User: The site I want to bind sets a mixed chemical problem: a loop rich in exposed backbone, with lysines, acids and a few aromatic and greasy side chains close by. A binder has to satisfy the polar groups and still bury enough surface to hold on. The target is TsaE, the tRNA threonylcarbamoyladenosine biosynthesis protein, from the PVC group of bacteria, and the binder is a 63-residue minibinder.
Target sequence: MEQFVTHSAAETMEWGRQLGLKLPLHSIVCLFGDLAAGKTTLIKGLVAGAANIDPSEVQSPTFTYLHIYNGDKKVFHFDLYRLRDVDEFLGMGFDEYFESGGICCIEWSERIASHLPANSIHITLSHEGLDKRKITVRDSNETIF
Starting binder: GEEEDREELYDMMYEHFGDDAYFESKEEAERAKNEFLEKLRAKGKSERFLRLFEKYFAKILGQ

Predicted complex (target, then binder):
């Protein structure tokens, strides 16, 4: 388990970009953290790094659950905040994206905790005051960290 | 109940503050807090609900 501290939205976004550059295809990144903790800011960077897409074009799909970015690497951006339960996730076929050959990044991953793949990378963002954030990473396979 | 208040507060905060909340100064954060408190009062939220928000907002500030 590794911890990092960022001091601004720009730093959090850059941290995400560096991660996106390193992620191999089939990576599954599970985001945890409270409201406004920086999950979407990190994902804007991740998409920019992995897919070479302007981070300003990235926004959380809170009402649609899923946004697909088709760039250098394909990125499946989930936001499960409004998900009712795991059966809804499965009924929509969303688990099929785990094996589709792109990169998955999942906001509010606790909503499907029982169905997160064992090889996923878990990232928790915590508030540290104003623009400062703590990023806690669990990569049990030690693929990236 | 308290659980329903927490869910409602989260929804209202998400609609008001968006995906992430970054504040360049404590003064900006206080203005944002007061603007949202005014919104809650205008919607008739109880003092208990306002205190719940203040508790969450303090957490965002790392307090």
């Amino acid at each position: 388990m590794e911890q990092f501290v960022t001091h601004s939205a720009a730093e959090t976004m850059e941290w995400g970009r560096q991660l996106g550059l390193k992620l191999p295809l089939h990576s599954i990144v599970c985001l945890f953290g409270d409201l406004a903790a920086g999950k979407t800011t990190l994902i804007k960077g991740l998409v920019a790094g992995a897919a070479n897409i302007d981070p300003s074009e990235v926004q959380s799909p809170t009402f649609t659950y899923l946004h697909i970015y088709n760039g250098d690497k394909k990125v499946f951006h989930f936001d499960l905040y409004r998900l009712r339960d795991v059966d809804e996730f499965l009924g929509m076929g969303f688990d099929e994206y785990f094996e589709s050959g792109g990169i998955c990044c999942i906001e509010w991953s606790e909503r499907i905790a029982s169905h997160l793949p064992a090889n996923s990378i878990h990232i928790t963002l915590s508030h540290e005051g104003l623009d400062k954030r703590k990023i806690t990473v669990r990569d049990s396979n030690e693929t990236i960290f | 109940g308290e659980e329903e208040d927490r869910e409602e507060l989260y929804d209202m905060m998400y609609e008001h503050f968006g995906d992430d909340a970054y504040f360049e100064s404590k003064e900006e954060a206080e203005r944002a807090k007061n603007e949202f408190l005014e919104k809650l009062r205008a919607k008739g939220k109880s003092e208990r609900f306002l205190r719940l928000f203040e508790k969450y907002f303090a957490k965002i500030l790392g307090q």

Model: Everything here, structures and outcomes alike, is computed by a prediction model; nothing has been tested at the bench. In the starting model, binder helix 1 lies near target Leu35 and Tyr81. The loop after it, residues 19 to 23, meets the target's Gly38 to Thr41 stretch and the Asp131 and Arg133 region. Helix 3 reaches Asp34 and His127. This design is the first baseline.

User: Trial 1 combines p.Asp20Gln and p.Tyr22Leu in the loop with p.Ile60His on helix 3. Is this variant predicted to bind more tightly or more loosely than the baseline?

Model: Far more loosely, by prediction, so the baseline stays. Asp20 had hydrogen-bonded to Thr41 and to the backbone of Gly38, Thr40 and Thr41, while Tyr22 packed against Ser8, Ala9, Thr41, Asp131 and Arg133. Ile60 rested on His127. The variant has no reliable modelled placement, so its new contacts can't be read. Losing Tyr22's aromatic ring and Asp20's charge may both matter, but the three substitutions can't be separated.

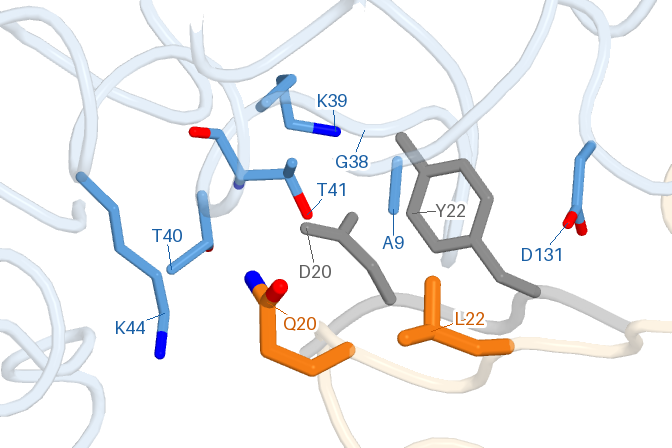
p.Tyr22Leu and p.Asp20Gln laid onto the earlier design's pose, near target Ala9, Gly38, Lys39, Thr40, Thr41, Lys44 and Asp131, with the old side chains gray, the new ones orange and the target blue. These views use one predicted model apiece and draw its polar contacts as dashes; the text follows the consensus of the predictions, so the two can differ.

User: Trial 2 takes p.Lys26Ser on helix 2 with p.Leu61Ile on helix 3. Any predicted binding penalty?

Model: None, and no bonus either; the prediction is about level and the baseline stays. Residue 26 only grazes target Leu130 before and after, and residue 61 does the same with Gly129 and Leu130. Phe23's backbone hydrogen bond to Asp131 disappears, without a visible cost. Probably little changes because neither side chain was doing much.

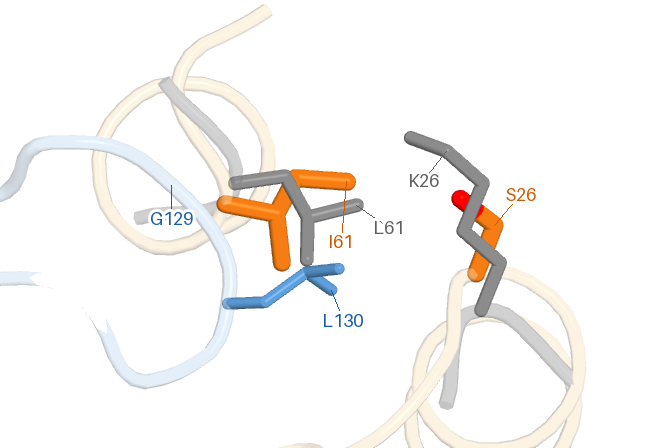
p.Leu61Ile and p.Lys26Ser beside target Gly129 and Leu130.

User: Trial 3 is p.Tyr22Lys and p.Phe23Leu in the loop, plus p.Lys26Val on helix 2. How does it stack up against the baseline?

Model: Behind it, the model predicts, and the baseline stays. Tyr22's packing is the largest contact at stake; Phe23 offered a backbone hydrogen bond to Asp131, and Lys26 very little. The new side chains have no dependable modelled position. A likely factor is that lysine, flexible and charged, can't replace an aromatic ring beside Arg133, though the blame can't be assigned within the set.

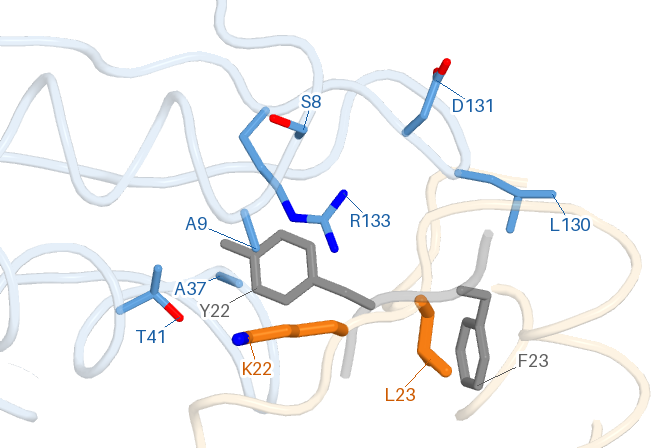
p.Tyr22Lys and p.Phe23Leu near target Ser8, Ala9, Ala37, Thr41, Leu130, Asp131 and Arg133.

User: Trial 4 is a single substitution, p.Tyr14Val on helix 1. Better, worse or tie?

Model: A predicted tie, so the baseline stays. Tyr14 has only slight contact with target Ser60 and Thr62, and Val14 has no lasting contact at all. With so little there to begin with, the smaller side chain presumably gives up little.

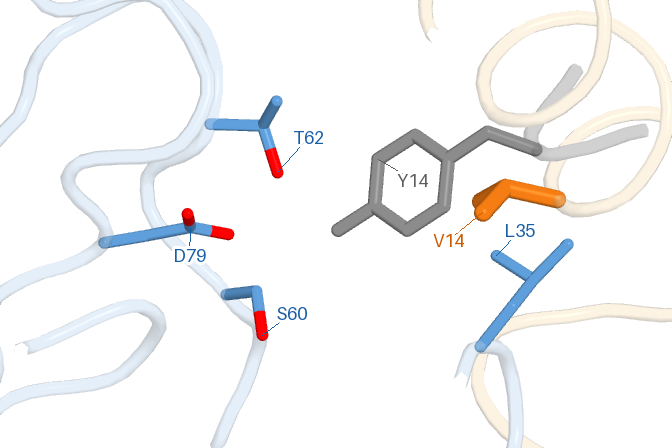
p.Tyr14Val near target Leu35, Ser60, Thr62 and Asp79.

User: Trial 5 pairs p.Tyr10Met on helix 1 with p.Tyr22Asp in the loop. Is it predicted to be tighter or looser than the baseline?

Model: Looser, according to the model, and the baseline stays. Tyr10 had packed on target Tyr81, and Tyr22 on its cluster from Ser8 to Arg133. The variant's own pose is too uncertain to read. Both substitutions remove an aromatic ring, and Asp22 would also bring a negative charge near Asp131; either could contribute.

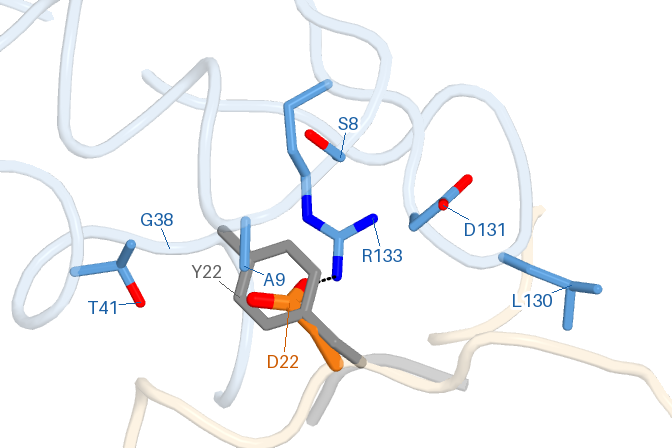
p.Tyr22Asp near target Ser8, Ala9, Gly38, Thr41, Leu130, Asp131 and Arg133.

User: Trial 6 joins p.Phe23Tyr in the loop and p.Lys59Arg on helix 3. Any predicted penalty?

Model: None, and no gain; the two designs are predicted to be about equal, and the baseline stays. Tyr23 keeps the backbone link to Asp131 and adds packing on Leu130. Arg59 keeps Lys59's salt bridge with Asp34. Both swaps are conservative, aromatic for aromatic and positive for positive, which fits the level result.

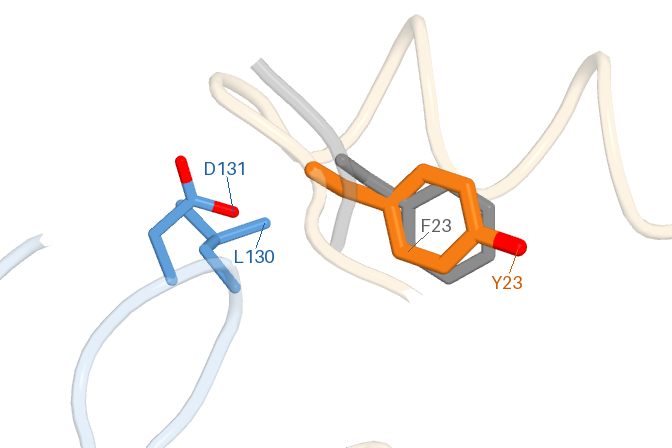
p.Phe23Tyr beside target Leu130 and Asp131.

User: Trial 7 is p.Tyr22Asn alone. How does it compare with the baseline?

Model: It falls behind in the prediction, and the baseline stays. Here residue 22 is isolated. Tyr22's packing on Ser8, Ala9, Thr41, Asp131 and Arg133 is at stake, and the model finds no trustworthy pose for Asn22. Asparagine is small and polar and has no ring, so it probably can't fill the same space.

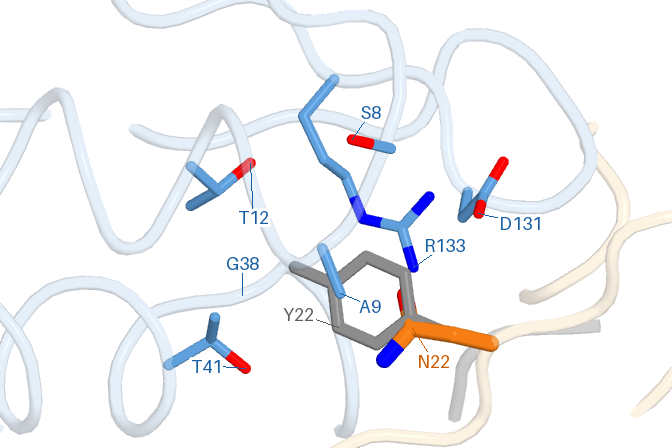
p.Tyr22Asn near target Ser8, Ala9, Thr12, Gly38, Thr41, Asp131 and Arg133.

User: Trial 8 changes three neighbouring loop residues: p.Ala21Val, p.Phe23Trp and p.Glu24Arg. Which tag fits: better, worse or tie?

Model: Tie, as predicted, and the baseline stays. Val21 keeps the backbone hydrogen bond to Arg133 and adds packing on Ala36. Trp23 keeps the backbone hydrogen bond to Asp131, and residue 24 still only brushes Asp131. The main contacts survive, and the extra packing brings no clear gain.

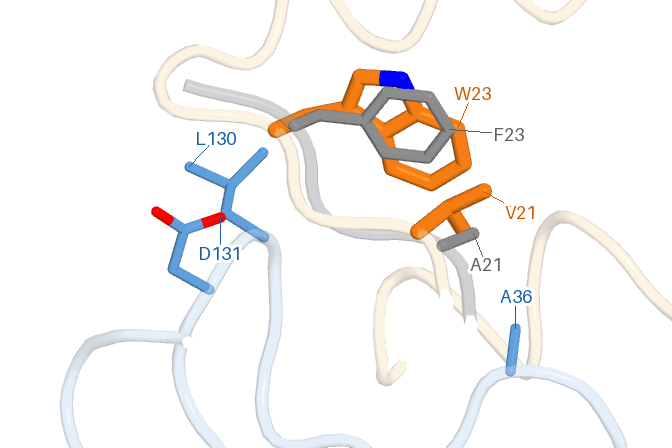
p.Ala21Val and p.Phe23Trp near target Ala36, Leu130 and Asp131.

User: Trial 9 returns to helix 3 with p.Leu61Phe alone. Tighter or looser than the baseline?

Model: Tighter, by prediction, and this becomes the new baseline. Leu61 had only skimmed Gly129 and Leu130, whereas Phe61 packs on Ala36 and His127. Tyr10 also gains packing on Asp34, and Tyr14 on Tyr81 and Trp108. Salt bridges from Asp11 to Arg82 and from Lys59 to Asp34 are lost. The larger aromatic surface plausibly outweighs them.

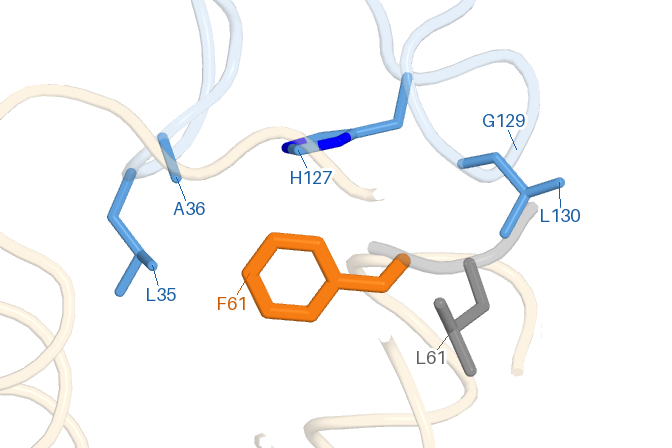
p.Leu61Phe near target Leu35, Ala36, His127, Gly129 and Leu130.

User: On that baseline, trial 10 makes p.Tyr10His on helix 1 and p.Tyr22Phe in the loop. Any predicted penalty?

Model: None; the model predicts a gain, and this is the new baseline. His10 hydrogen-bonds to Asp34 and Tyr81 and still packs on Leu35, Tyr81 and Trp108, while Tyr10 had bonded to Asp34 only. Phe22 keeps all of Tyr22's packing and adds Thr12 and Gly38. Both positions stay aromatic, which probably helps, but the gain can't be divided between them.

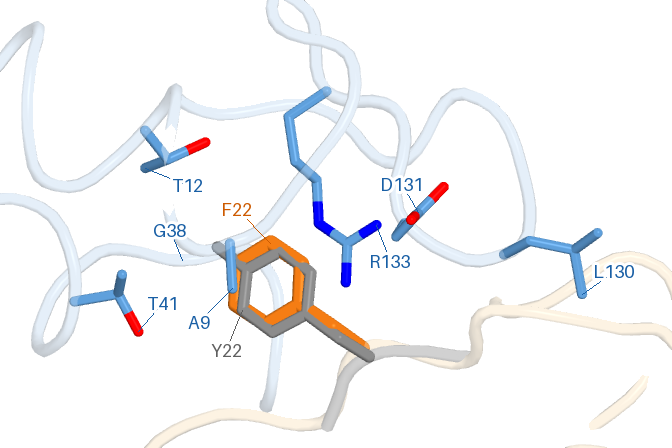
p.Tyr22Phe near target Ala9, Thr12, Gly38, Thr41, Leu130, Asp131 and Arg133.

User: Trial 11 brings p.Glu15Leu on helix 1 together with p.Asp20Glu and p.Phe23Tyr in the loop. How does it rank against the baseline?

Model: Ahead, in the prediction, so it becomes the new baseline. Leu15 packs on target Phe63, where Glu15 had only touched Arg82. Glu20 gives up Asp20's hydrogen bonds to the Gly38 to Thr41 stretch but forms a salt bridge with Lys44. Tyr23 keeps its backbone pairing with Asp131. Greasy contact at Phe63 and opposite charges at Lys44 are both sensible gains, though no single substitution can claim the credit.

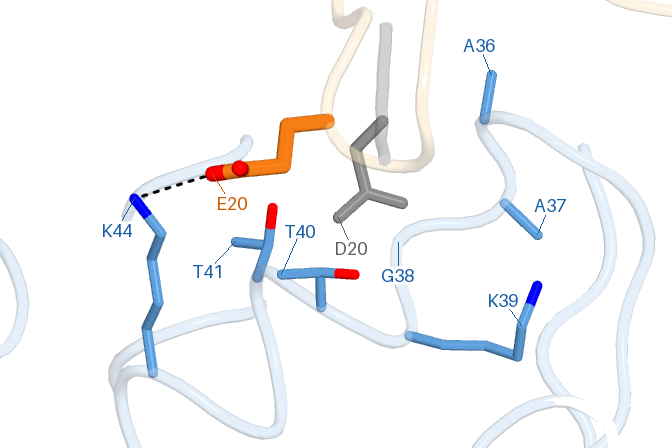
p.Asp20Glu near target Ala36, Ala37, Gly38, Lys39, Thr40, Thr41 and Lys44.

User: Trial 12 is p.Ile60Arg on helix 3. Better, worse or tie?

Model: Worse, the model predicts, and the baseline stays. This is surprising on contacts alone: Arg60 still packs on Leu35 and His127 and adds a salt bridge with Asp34. Tyr56, however, loses its own hydrogen bond to Asp34. That may offset some of the gain, but the contacts don't fully explain the result.

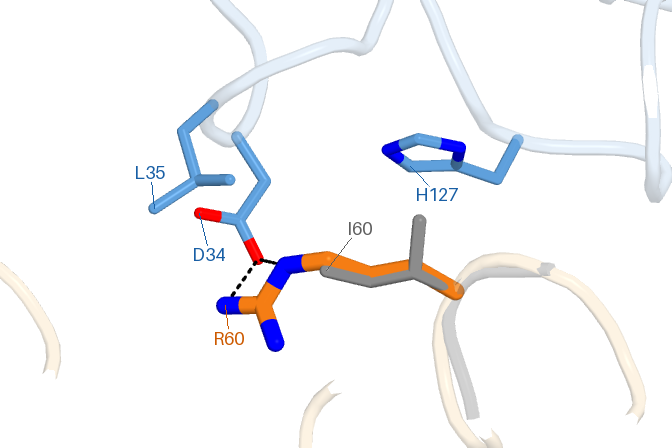
p.Ile60Arg near target Asp34, Leu35 and His127.

User: Trial 13 is p.Asp11Leu on helix 1. Is it predicted to be tighter or looser?

Model: Neither; it is predicted to bind about as well, and the baseline stays. Asp11 had a side-chain hydrogen bond and packing on Tyr81, and Leu11 loses both. The backbone hydrogen bond to Tyr81 remains, and Tyr23 gains contact with Leu130. Those may compensate.

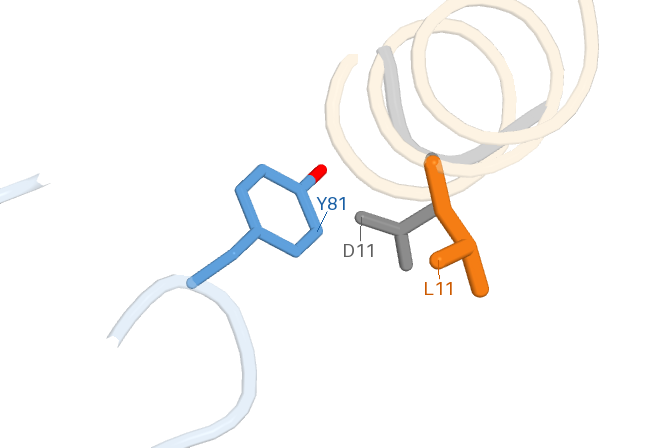
p.Asp11Leu beside target Tyr81.

User: Trial 14 swaps two loop neighbours, p.Tyr23Leu and p.Glu24Ile. Any predicted penalty?

Model: Yes, a large one, and the baseline stays. Leu23 loses Tyr23's backbone pairing with Asp131, while Ile24 gains packing there. Farther off, Met13 loses Leu35, Leu15 loses Phe63 and Tyr14 loses its hydrogen bond to Trp108. The damage seems to spread beyond the loop, and the contacts don't show which substitution starts it.

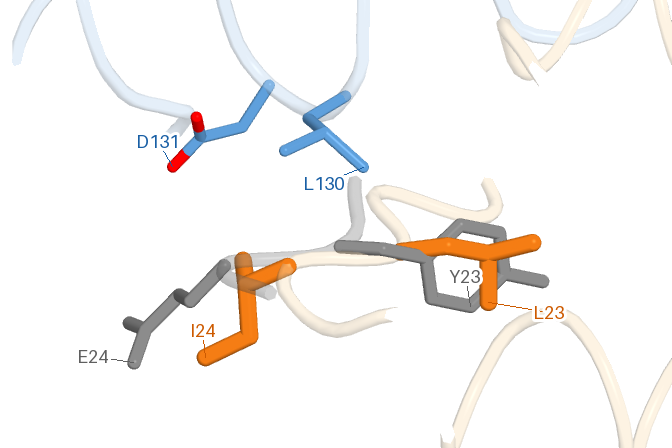
p.Tyr23Leu and p.Glu24Ile beside target Leu130 and Asp131.

User: Trial 15 combines p.Met13Arg on helix 1, p.Phe22Ala in the loop and p.Ile60Thr on helix 3. How does it stack up?

Model: Far behind the baseline, as predicted, so the baseline stays. Met13 had packed on Leu35, Phe22 on seven target residues, and Ile60 on Leu35 and His127. No reliable pose shows what replaces them. All three substitutions cut hydrophobic surface, which likely hurts, in shares that remain unknown.

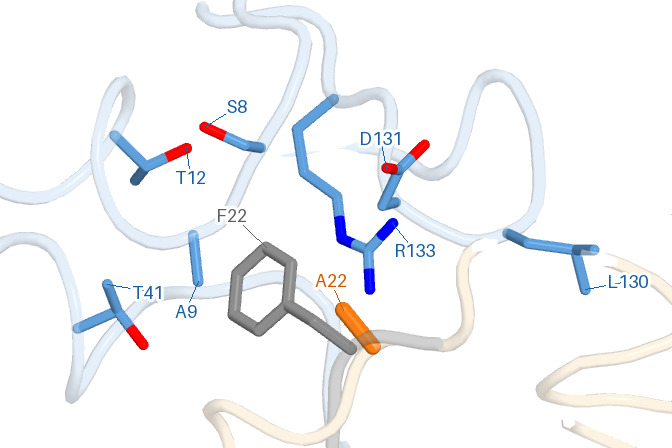
p.Phe22Ala near target Ser8, Ala9, Thr12, Thr41, Leu130, Asp131 and Arg133.

User: Trial 16 is p.His10Glu on helix 1 with p.Glu20Asp and p.Phe22Asp in the loop. Which tag?

Model: Worse, and by a wide margin in the prediction; the baseline stays. His10's contacts with Asp34, Tyr81 and Trp108, Glu20's salt bridge with Lys44 and Phe22's broad packing are all put at risk, and the variant's pose is unreliable. Glu10 near Asp34 and Asp22 near Asp131 would set like charges close together, a probable part of the problem.

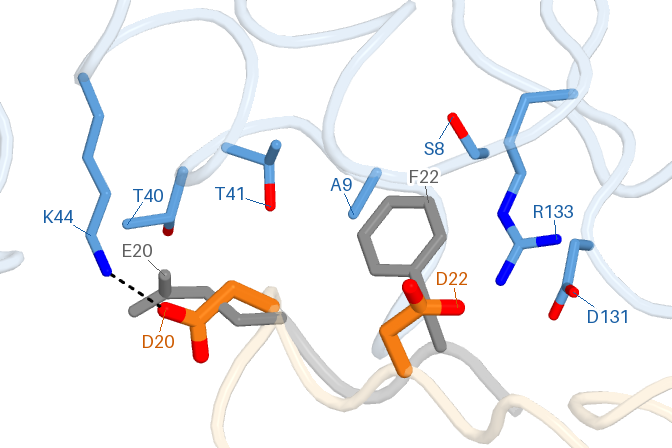
p.Phe22Asp and p.Glu20Asp near target Ser8, Ala9, Thr40, Thr41, Lys44, Asp131 and Arg133.

User: Trial 17 has p.Met13Trp on helix 1, p.Glu24Tyr in the loop and p.Phe61Leu on helix 3. Tighter or looser than the baseline?

Model: Much looser, the model predicts, and the baseline stays. Met13 had packed on Leu35 and Phe61 on Ala36 and His127, while Glu24 barely met Asp131. No firm pose emerges for the variant. Leu61 gives back aromatic surface, and Trp13 may be too bulky beside Leu35, but the set can't be untangled.

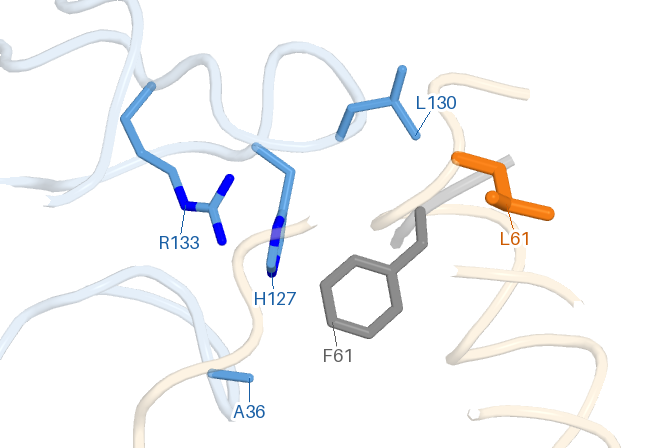
p.Phe61Leu near target Ala36, His127, Leu130 and Arg133.

User: Trial 18 tests p.Phe61Met alone. Any predicted penalty?

Model: Yes, a plain one, and the baseline stays. Phe61 packs on Ala36 and His127 and pairs through its backbone with Leu130; Met61 merely grazes Gly129 and Leu130. Asp19 also loses its hydrogen bonds to Gly38. Methionine is greasy but not aromatic, so the ring itself seems to matter here.

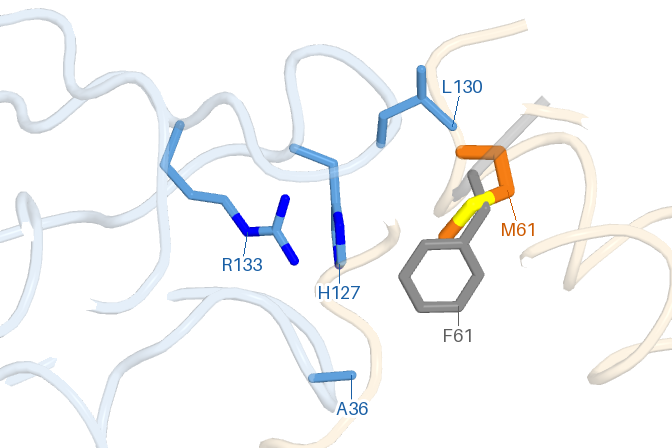
p.Phe61Met near target Ala36, His127, Leu130 and Arg133.

User: Which design is the overall best, then?

Model: The trial 11 design, predicted to be far better than the start. It carries p.Tyr10His, p.Glu15Leu, p.Asp20Glu, p.Tyr22Phe, p.Phe23Tyr and p.Leu61Phe.
Best design: GEEEDREELHDMMYLHFGDEAFYESKEEAERAKNEFLEKLRAKGKSERFLRLFEKYFAKIFGQ

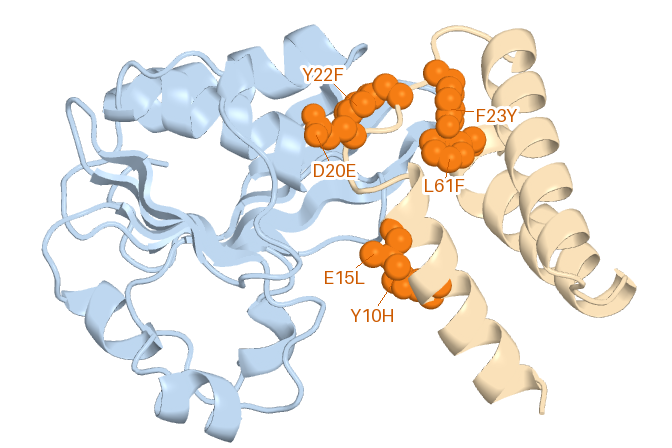
The whole final complex, with the target pale blue, the binder pale orange and the side chains that differ from the start shown as orange spheres.

User: So what does this target want from a binder?

Model: The predictions favor an aromatic residue at binder position 22, against Ala9, Thr41, Asp131 and Arg133. Tyrosine and phenylalanine both serve, and asparagine alone is worse; every set with leucine, lysine, alanine or aspartate there also falls behind. Position 61 favors phenylalanine, on Ala36 and His127: it beats leucine, and methionine loses to it, each in a single swap.

Other lessons are less certain, because edits came together. Position 10 seems to suit histidine or tyrosine near Asp34, Tyr81 and Trp108, and glutamate looks risky there. An acid at position 20 suits the lysine-bearing loop, with glutamate reaching Lys44. Leucine at position 15 fits greasy Phe63, and an aromatic at position 23 appears safer than leucine. Position 60 favors isoleucine over arginine, even though arginine gains a salt bridge, and Met13 is best left alone. Position 11 tolerates leucine.

Above all, the predictions advise against trading the buried aromatics for small or charged side chains, and against placing acids beside Asp34 or Asp131. A new salt bridge is no guarantee of a better design.